The target was an SH3 domain-containing protein from Staphylococcaceae, with the sequence: MAKNTHGILWKKEKATFTCKTVDLEGKQSFIYTRYHGPWTGWEIAGRLYYGQSVNYDEIYDFDGYIWIAWTVSSGARVYMPIGNSASNGQRSGDA

The starting antibody Fv, numbered sequentially along each chain, was: VH: EVQLVESGAEVKKPGASVKVSCKASGYTRTSSLIHWVRQAPGQRLEWMGWISLYPPGEKYSQKFQDRVTITRDTSASTAYMELSSLRSEDTAIYYCARDEIIFHDGGGRFGEDIMVYWGQGTLVTVSS VL: QSALTQPASVSGSPGQSITISCTGTSSDIGRYDVVSWFQQHPGKAPKLMLYDVSIRPSGVSSRFSGSKSGNTASLTISGLQAEDEADYYCSSYASGNKYVFGGGTKLTVL

This is the structural model for those sequences.
Amino acid sequence: MAKNTHGILWKKEKATFTCKTVDLEGKQSFIYTRYHGPWTGWEIAGRLYYGQSVNYDEIYDFDGYIWIAWTVSSGARVYMPIGNSASNGQRSGDA
Amino acid sequence: EVQLVESGAEVKKPGASVKVSCKASGYTRTSSLIHWVRQAPGQRLEWMGWISLYPPGEKYSQKFQDRVTITRDTSASTAYMELSSLRSEDTAIYYCARDEIIFHDGGGRFGEDIMVYWGQGTLVTVSS
Amino acid sequence: QSALTQPASVSGSPGQSITISCTGTSSDIGRYDVVSWFQQHPGKAPKLMLYDVSIRPSGVSSRFSGSKSGNTASLTISGLQAEDEADYYCSSYASGNKYVFGGGTKLTVL
């Protein structure tokens, strides 16, 4: 990966991510997608539910998380965390 | 453990400004939001705004946007809330609160905590 | 941004269950599953009891549960204890990347 203009590690990667996240009780859940960048607390764009898939074209390593990004049908760019960056490589889905 | 320590109580006259600080210690993520929430005596909690420590950004409640400024000092892990043109109605306890986002290593689980950590509150009294 | 609507007060006896409602709009509770519940004892800062509608933070009793239907979220406390007597606030993420609190509910344990 290389750093972008904000100093965040990223690269182009085209792949399909399928959500497999569950809640604390093990029930099927979702991950929020966000506008504006690969960081928390920013405007929520939507959800990716368990079993749903997206085709992403960028991947980021920032602030302890791995994030993917893609363009939705409205033309907007969205970002979603998929796992921890420094851990055993666990993800909340298949990519 | 994350701790938020706010500055001490303040007494102000109408028309003055107050600046309350909120210093975080312990585990912190650079992208977490710090919220400011106030509570007048015997009244409800009222959200004032948030600031992002990284990347820079802020959002304000429409009620307060003309009088509140929220700032940060990332090197000191400190956020500030300044409220100007004080009135007696601004007498309240002012809290900072910090959110988190959690992935659990054991199952790909995702959660986002909203306003998990709270400061002890800063009493601001506005009187003539 | 209007406050979320909560009942002003709720009461129950020790061992009973109670439910506190929190009604918003299609711009907050109806759109997002980012609803939190806070317990506040007199003179204390609020304590997070539930987030994302129904998820308990570590250390919060399983007697506290949450749900949501349409524009209304609910907090249920089972097995009421005297220490549950407090004010309870809901909050929600709202359109425009903002947040809103409910007006609060005083829980009395009789």

All structures and outcomes were computational predictions, and none was measured in the laboratory.

Predicted affinity for the target after heavy G108L was essentially unchanged, and the starting design remained the template. The backbone of this CDR-H3 glycine had hydrogen-bonded to target Thr21, whereas leucine only grazed target Thr21, Val22 and Gln90 to Ser92. Heavy Asp105 also lost its bond to target Asn84, so neither bond seemed essential.

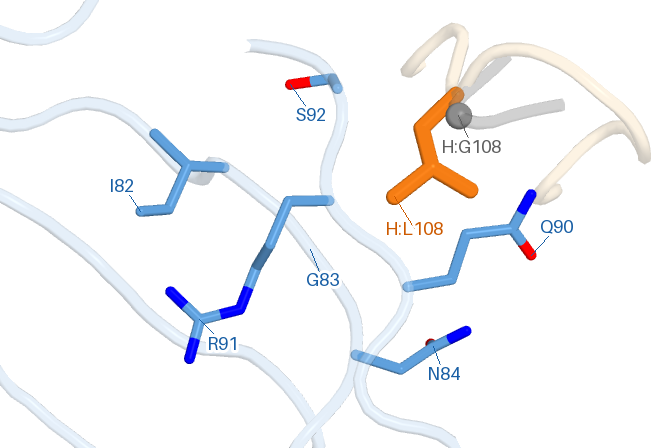
Heavy G108L near target Ile82 to Asn84 and Gln90 to Ser92, with the old residue gray, the new orange and the target blue. The close-ups each come from a single predicted structure, whose polar contacts are dashed; the discussion ignores those that don't recur across predictions.

Due to heavy Y54F, the modelled interaction was greatly reinforced, and this mutant became the template. The CDR-H2 tyrosine had rested against target Phe62, while phenylalanine also reached target His6 and Ile8. Removing the hydroxyl probably let the ring settle into this largely nonpolar patch. Heavy Arg29 also gained a salt bridge to target Asp63, although hydrogen bonds to target Tyr65 were lost.

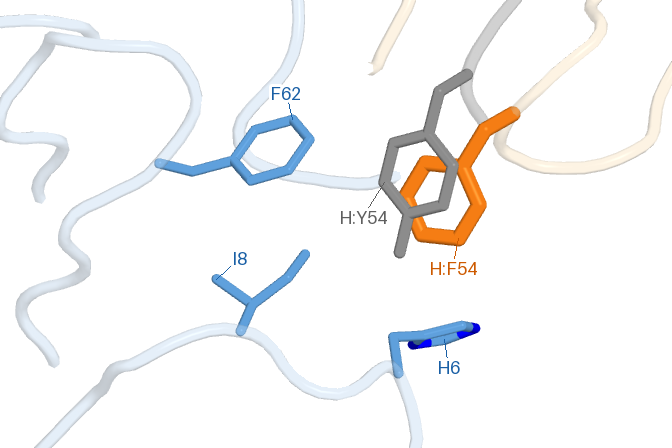
Heavy Y54F with target His6, Ile8 and Phe62.

Computed affinity following heavy L33K+R109K turned out higher, and both mutations were carried forward. In CDR-H1, heavy Lys33 lay against target Gly41 as leucine had. In CDR-H3, the arginine had leaned on target Phe30, whereas heavy Lys109 met target Thr21 and hydrogen-bonded to target Ser29 and the Phe30 backbone. These bonds may have helped, but neither mutation was tested alone.

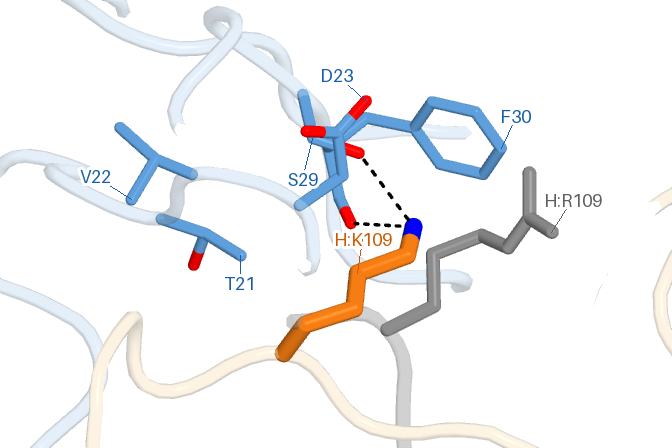
Heavy R109K with target Thr21 to Asp23, Ser29 and Phe30.

Heavy G108E+F110L greatly weakened predicted binding and was discarded. In the template, heavy Gly108 now made a backbone hydrogen bond to target Ser92, and heavy Phe110 covered target Tyr65 and Pro81 to Gly83. Leucine held no stable contact, while glutamate lay against target Leu24 and the similarly charged Asp23. Either CDR-H3 change could have been responsible.

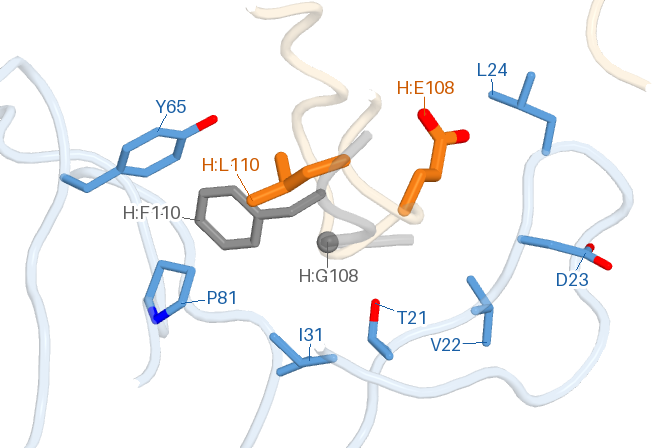
Heavy G108E+F110L with target Thr21 to Leu24, Ile31, Tyr65 and Pro81.

Expected affinity after heavy G108Y was reduced, so the template stood. Tyrosine exchanged the bond to target Ser92 for contact with target Val22 and Asp23, and heavy Lys109 lost its bond to target Ser29. Since leucine had been tolerated earlier, the preference for glycine may have depended on the loop's new arrangement.

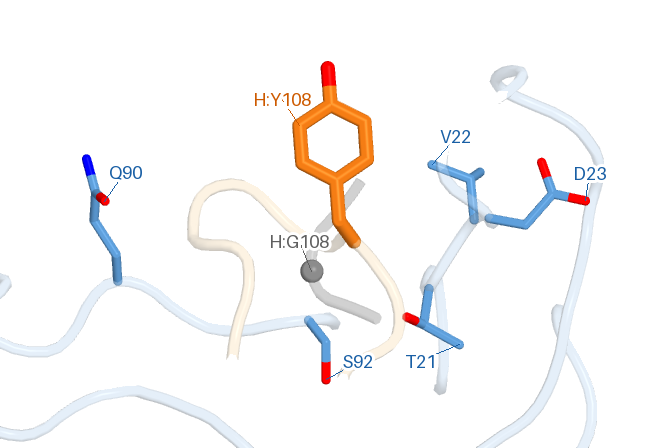
Heavy G108Y with target Thr21 to Asp23, Gln90 and Ser92.

With heavy F110M, the predicted interaction was severely undermined, and the mutant was dropped. Methionine still reached target Tyr65 and Pro81, but not Ile82 or Gly83. A flexible hydrophobic chain apparently could not replace a broad, flat ring on this surface.

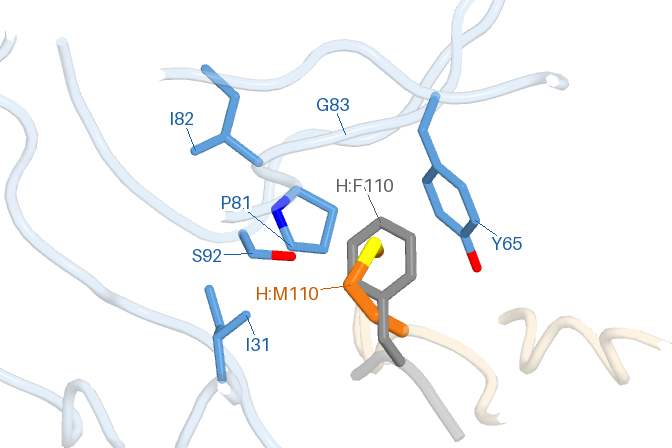
Heavy F110M with target Ile31, Tyr65, Pro81 to Gly83 and Ser92.

Modelled affinity following light Y32S proved far lower, and the tyrosine was retained. Its ring in CDR-L1 had lain against target Ile44, whereas serine made no lasting contact, probably leaving that hydrophobic side chain less covered. Neighbouring light Arg31 also lost its backbone bond to target Arg47.

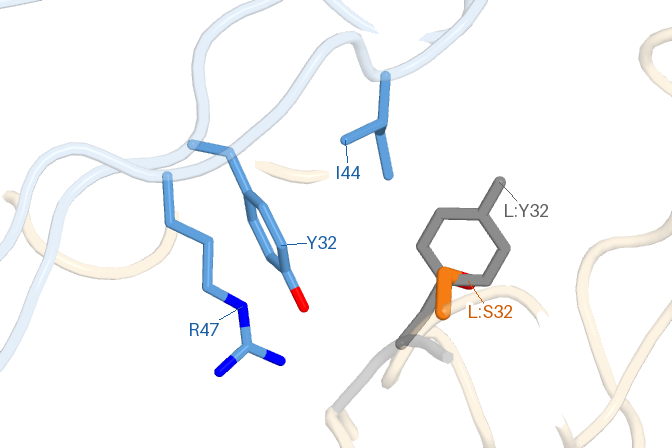
Light Y32S with target Tyr32, Ile44 and Arg47.

Heavy G106Y + light D33E left predicted binding about the same and was not adopted. In CDR-H3, tyrosine traded a backbone bond to target Gln90 for contact with target Leu24. In CDR-L1, glutamate kept the backbone bond to target Tyr32 and met target Phe30, but lost the salt bridge to target Arg47. Gains and losses may have cancelled.

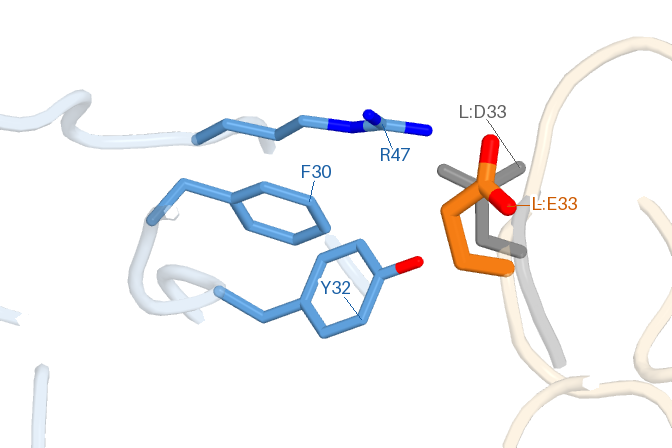
Light D33E with target Phe30, Tyr32 and Arg47.

Computed affinity after heavy G108M + light G96H was sharply reduced, and the pair was rejected. Methionine gave up the bond to target Ser92 and merely brushed target Thr21 and Val22. The CDR-L3 histidine, like the glycine before it, scarcely reached target Glu43. Either loop may have needed the compactness of glycine.

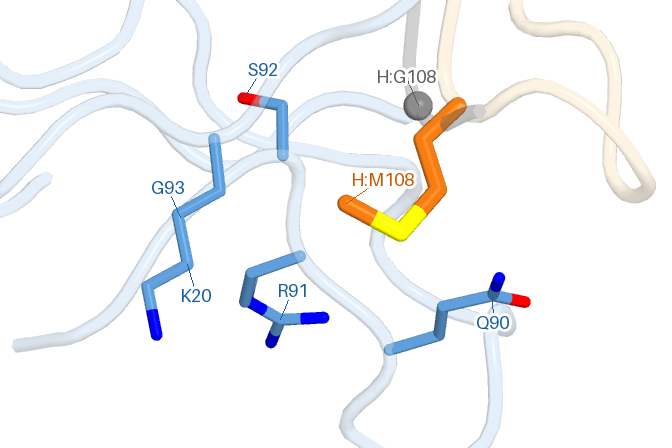
Heavy G108M with target Lys20 and Gln90 to Gly93.

Due to light Y93L, the modelled interaction was strongly undermined, leaving the template in place. The CDR-L3 tyrosine had pressed against target Ile44 and hydrogen-bonded to its backbone. Leucine, shorter and without a polar group, kept only a glancing contact, which plausibly explained the loss.

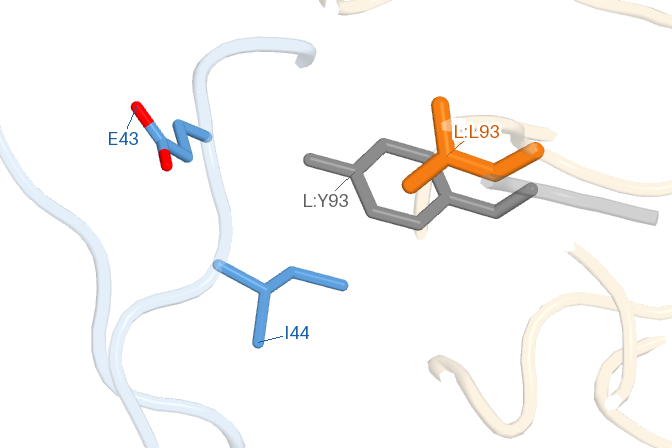
Light Y93L with target Glu43 and Ile44.

Predicted affinity following heavy F110I + light N97V turned out lower, and neither mutation was kept. Of the surface beneath the phenylalanine, isoleucine retained only target Pro81. In CDR-L3, valine stayed against target Trp42 and Glu43 but could not reproduce the asparagine's bond to the target Gly41 backbone. Both losses could have contributed.

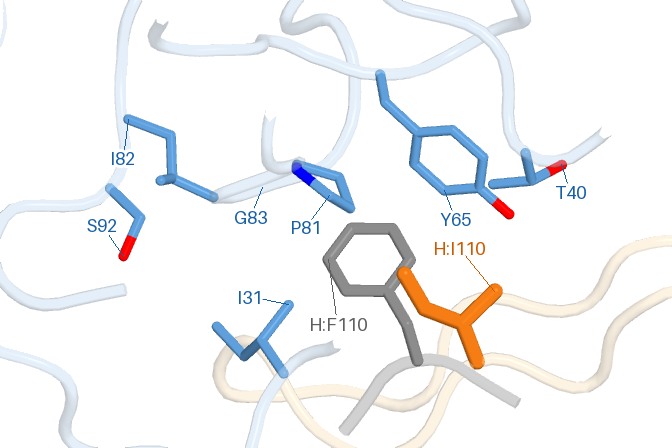
Heavy F110I with target Ile31, Tyr65 and Pro81 to Gly83.

Heavy S31G greatly weakened computed binding and was set aside. The CDR-H1 serine had touched target Phe62 and bonded to target Asp63 through both side chain and backbone. Glycine offered only backbone bonds, to target Trp39 and Asp63, suggesting that the serine side chain mattered, although CDR-H3 contacts were lost too.

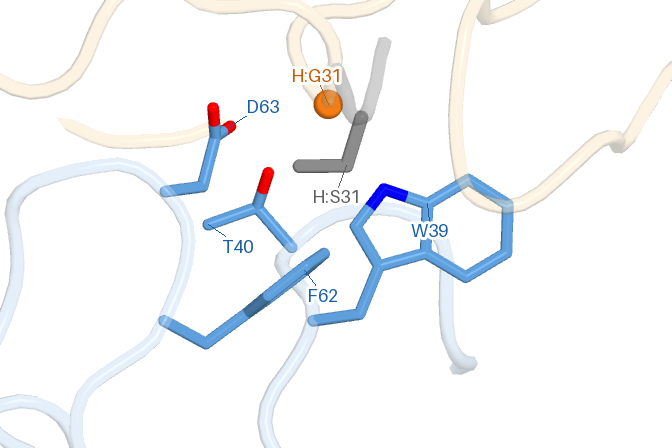
Heavy S31G with target Trp39, Thr40, Phe62 and Asp63.

Expected affinity after light G96D was much reduced, so glycine stayed. It had only skimmed target Glu43, and aspartate found no stable partner. Repulsion from that glutamate was possible, but the earlier histidine-containing mutant was also consistent with a loop that accommodated side chains poorly here.

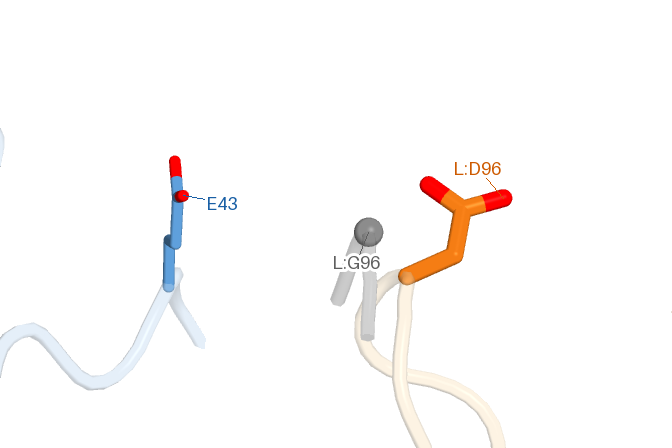
Light G96D with target Glu43.

With heavy T30R + light N97D, the predicted interaction was largely undisturbed, and the template was retained. The CDR-H1 arginine lost the threonine's side-chain bond to target Asp63, kept the backbone bond and reached target Phe62. Aspartate left target Trp42 and bonded to the backbone of target Glu43 instead of Gly41. These exchanges appeared roughly equivalent overall.

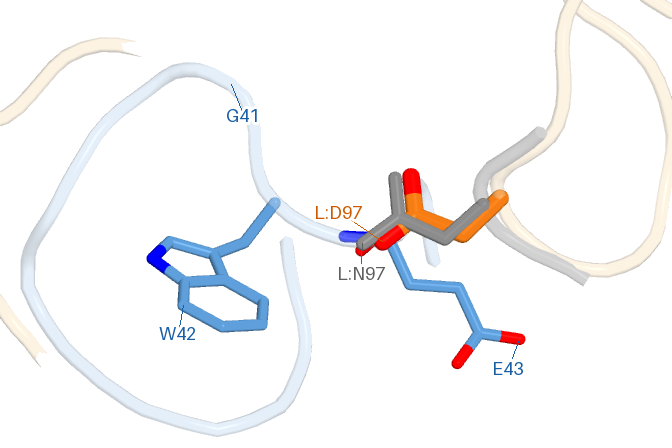
Light N97D with target Gly41, Trp42 and Glu43.

Modelled affinity following heavy D105N came out lower, and the mutation was not kept. The CDR-H3 aspartate had bonded through its backbone to target Gln90, whereas asparagine made only faint contact with target Leu24 and Gln90. Because the lost bond involved the backbone, the charge may have acted indirectly, by positioning the loop.

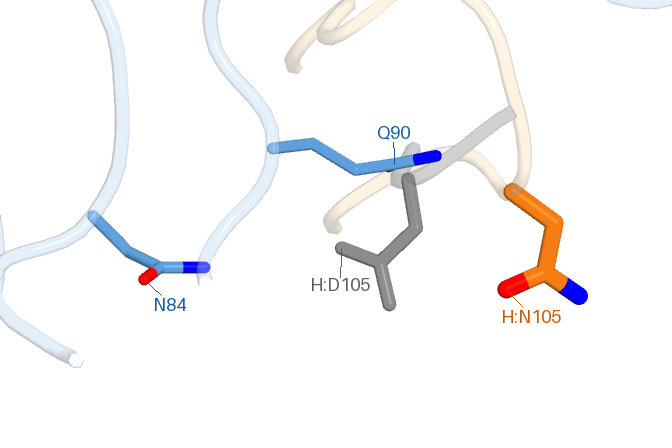
Heavy D105N with target Asn84 and Gln90.

Light Y93F severely weakened predicted binding and was discarded. Without the hydroxyl, the bond to the target Ile44 backbone disappeared and the ring hardly met that residue. Together with the leucine mutant, this suggested that hydrophobicity was insufficient and that the hydrogen bond held the ring in place.

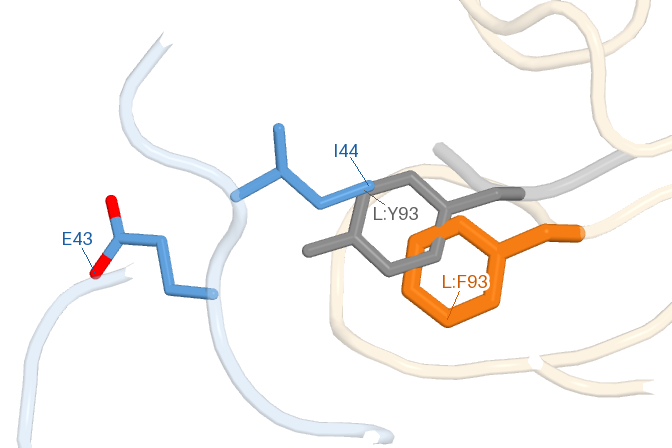
Light Y93F with target Glu43 and Ile44.

Computed affinity after heavy I102P was improved, and this mutant became the template. The isoleucine had only grazed target Tyr65, and proline made no persistent contact, so direct contacts did not explain the gain. Proline may have constrained CDR-H3 and shifted the pose: heavy Ser31, Lys33 and Trp50 gained contacts with target Trp39, while heavy Thr30 lost its bonds to target Asp63.

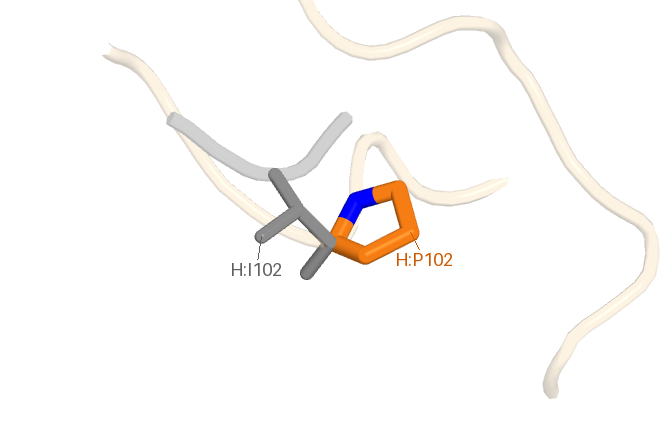
Heavy I102P, with the old binder laid onto the new pose and no target residue close enough to draw.

With heavy G106S, the modelled interaction was essentially undisturbed, and the template stood. The glycine had lain loosely near target Gly83, Asn84, Gln90 and Arg91, and serine formed no stable contact. This CDR-H3 position apparently contributed little, in keeping with the earlier neutral mutant carrying tyrosine there.

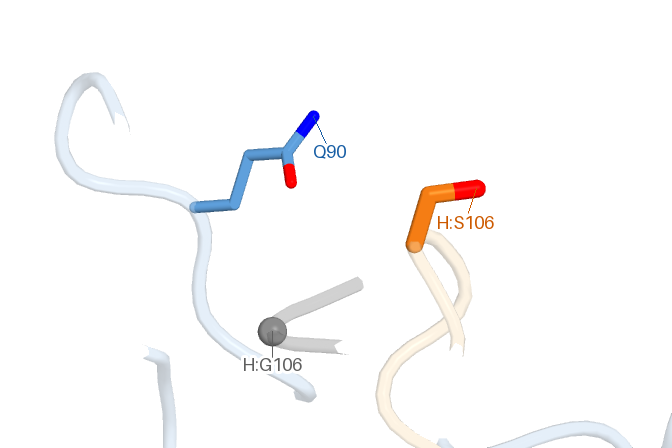
Heavy G106S near target Gln90, with the old binder laid onto the new pose.

The best design overall carried heavy L33K+Y54F+I102P+R109K and was predicted to bind far better than the starting antibody, with a confidently modelled interface. Its sequence was: VH: EVQLVESGAEVKKPGASVKVSCKASGYTRTSSKIHWVRQAPGQRLEWMGWISLFPPGEKYSQKFQDRVTITRDTSASTAYMELSSLRSEDTAIYYCARDEIPFHDGGGKFGEDIMVYWGQGTLVTVSS VL: QSALTQPASVSGSPGQSITISCTGTSSDIGRYDVVSWFQQHPGKAPKLMLYDVSIRPSGVSSRFSGSKSGNTASLTISGLQAEDEADYYCSSYASGNKYVFGGGTKLTVL

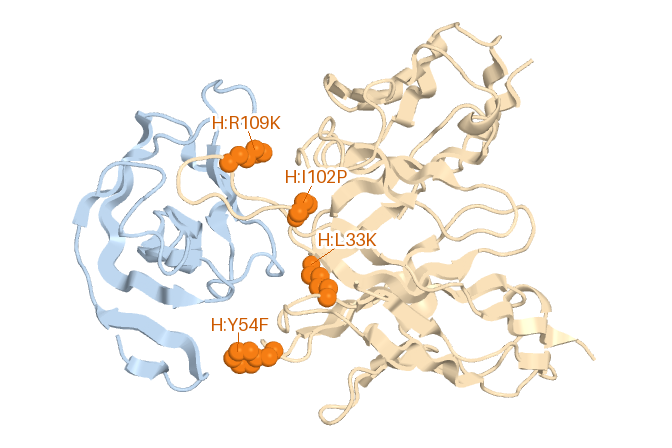
The final complex, with the target pale blue, the binder pale orange and side chains differing from the start as orange spheres.

Taken together, the predictions favoured aromatic side chains on the target's nonpolar patches: heavy Phe54 against target Phe62, heavy Phe110 across target Tyr65 and Pro81 to Gly83, and light Tyr32 and Tyr93 around target Ile44. The value of a ring hydroxyl depended on its surroundings. It was better absent at heavy position 54, where it had no bonding partner on the target, and better present at light position 93, where it reached the target backbone.

Around these rings, the predictions favoured a small polar serine at heavy 31, an acidic aspartate at heavy 105, proline at heavy 102 and, as a pair, lysines at heavy 33 and 109. The final model also held salt bridges from heavy Arg29, heavy Glu112 and light Asp33 to target Asp63, Arg34 and Arg47, respectively, although none was tested in isolation. The predictions argued against aliphatic replacements for heavy Phe110 or light Tyr93, against shrinking light Tyr32, and against bulky or acidic side chains at light Gly96 or, once CDR-H3 had rearranged, at heavy Gly108.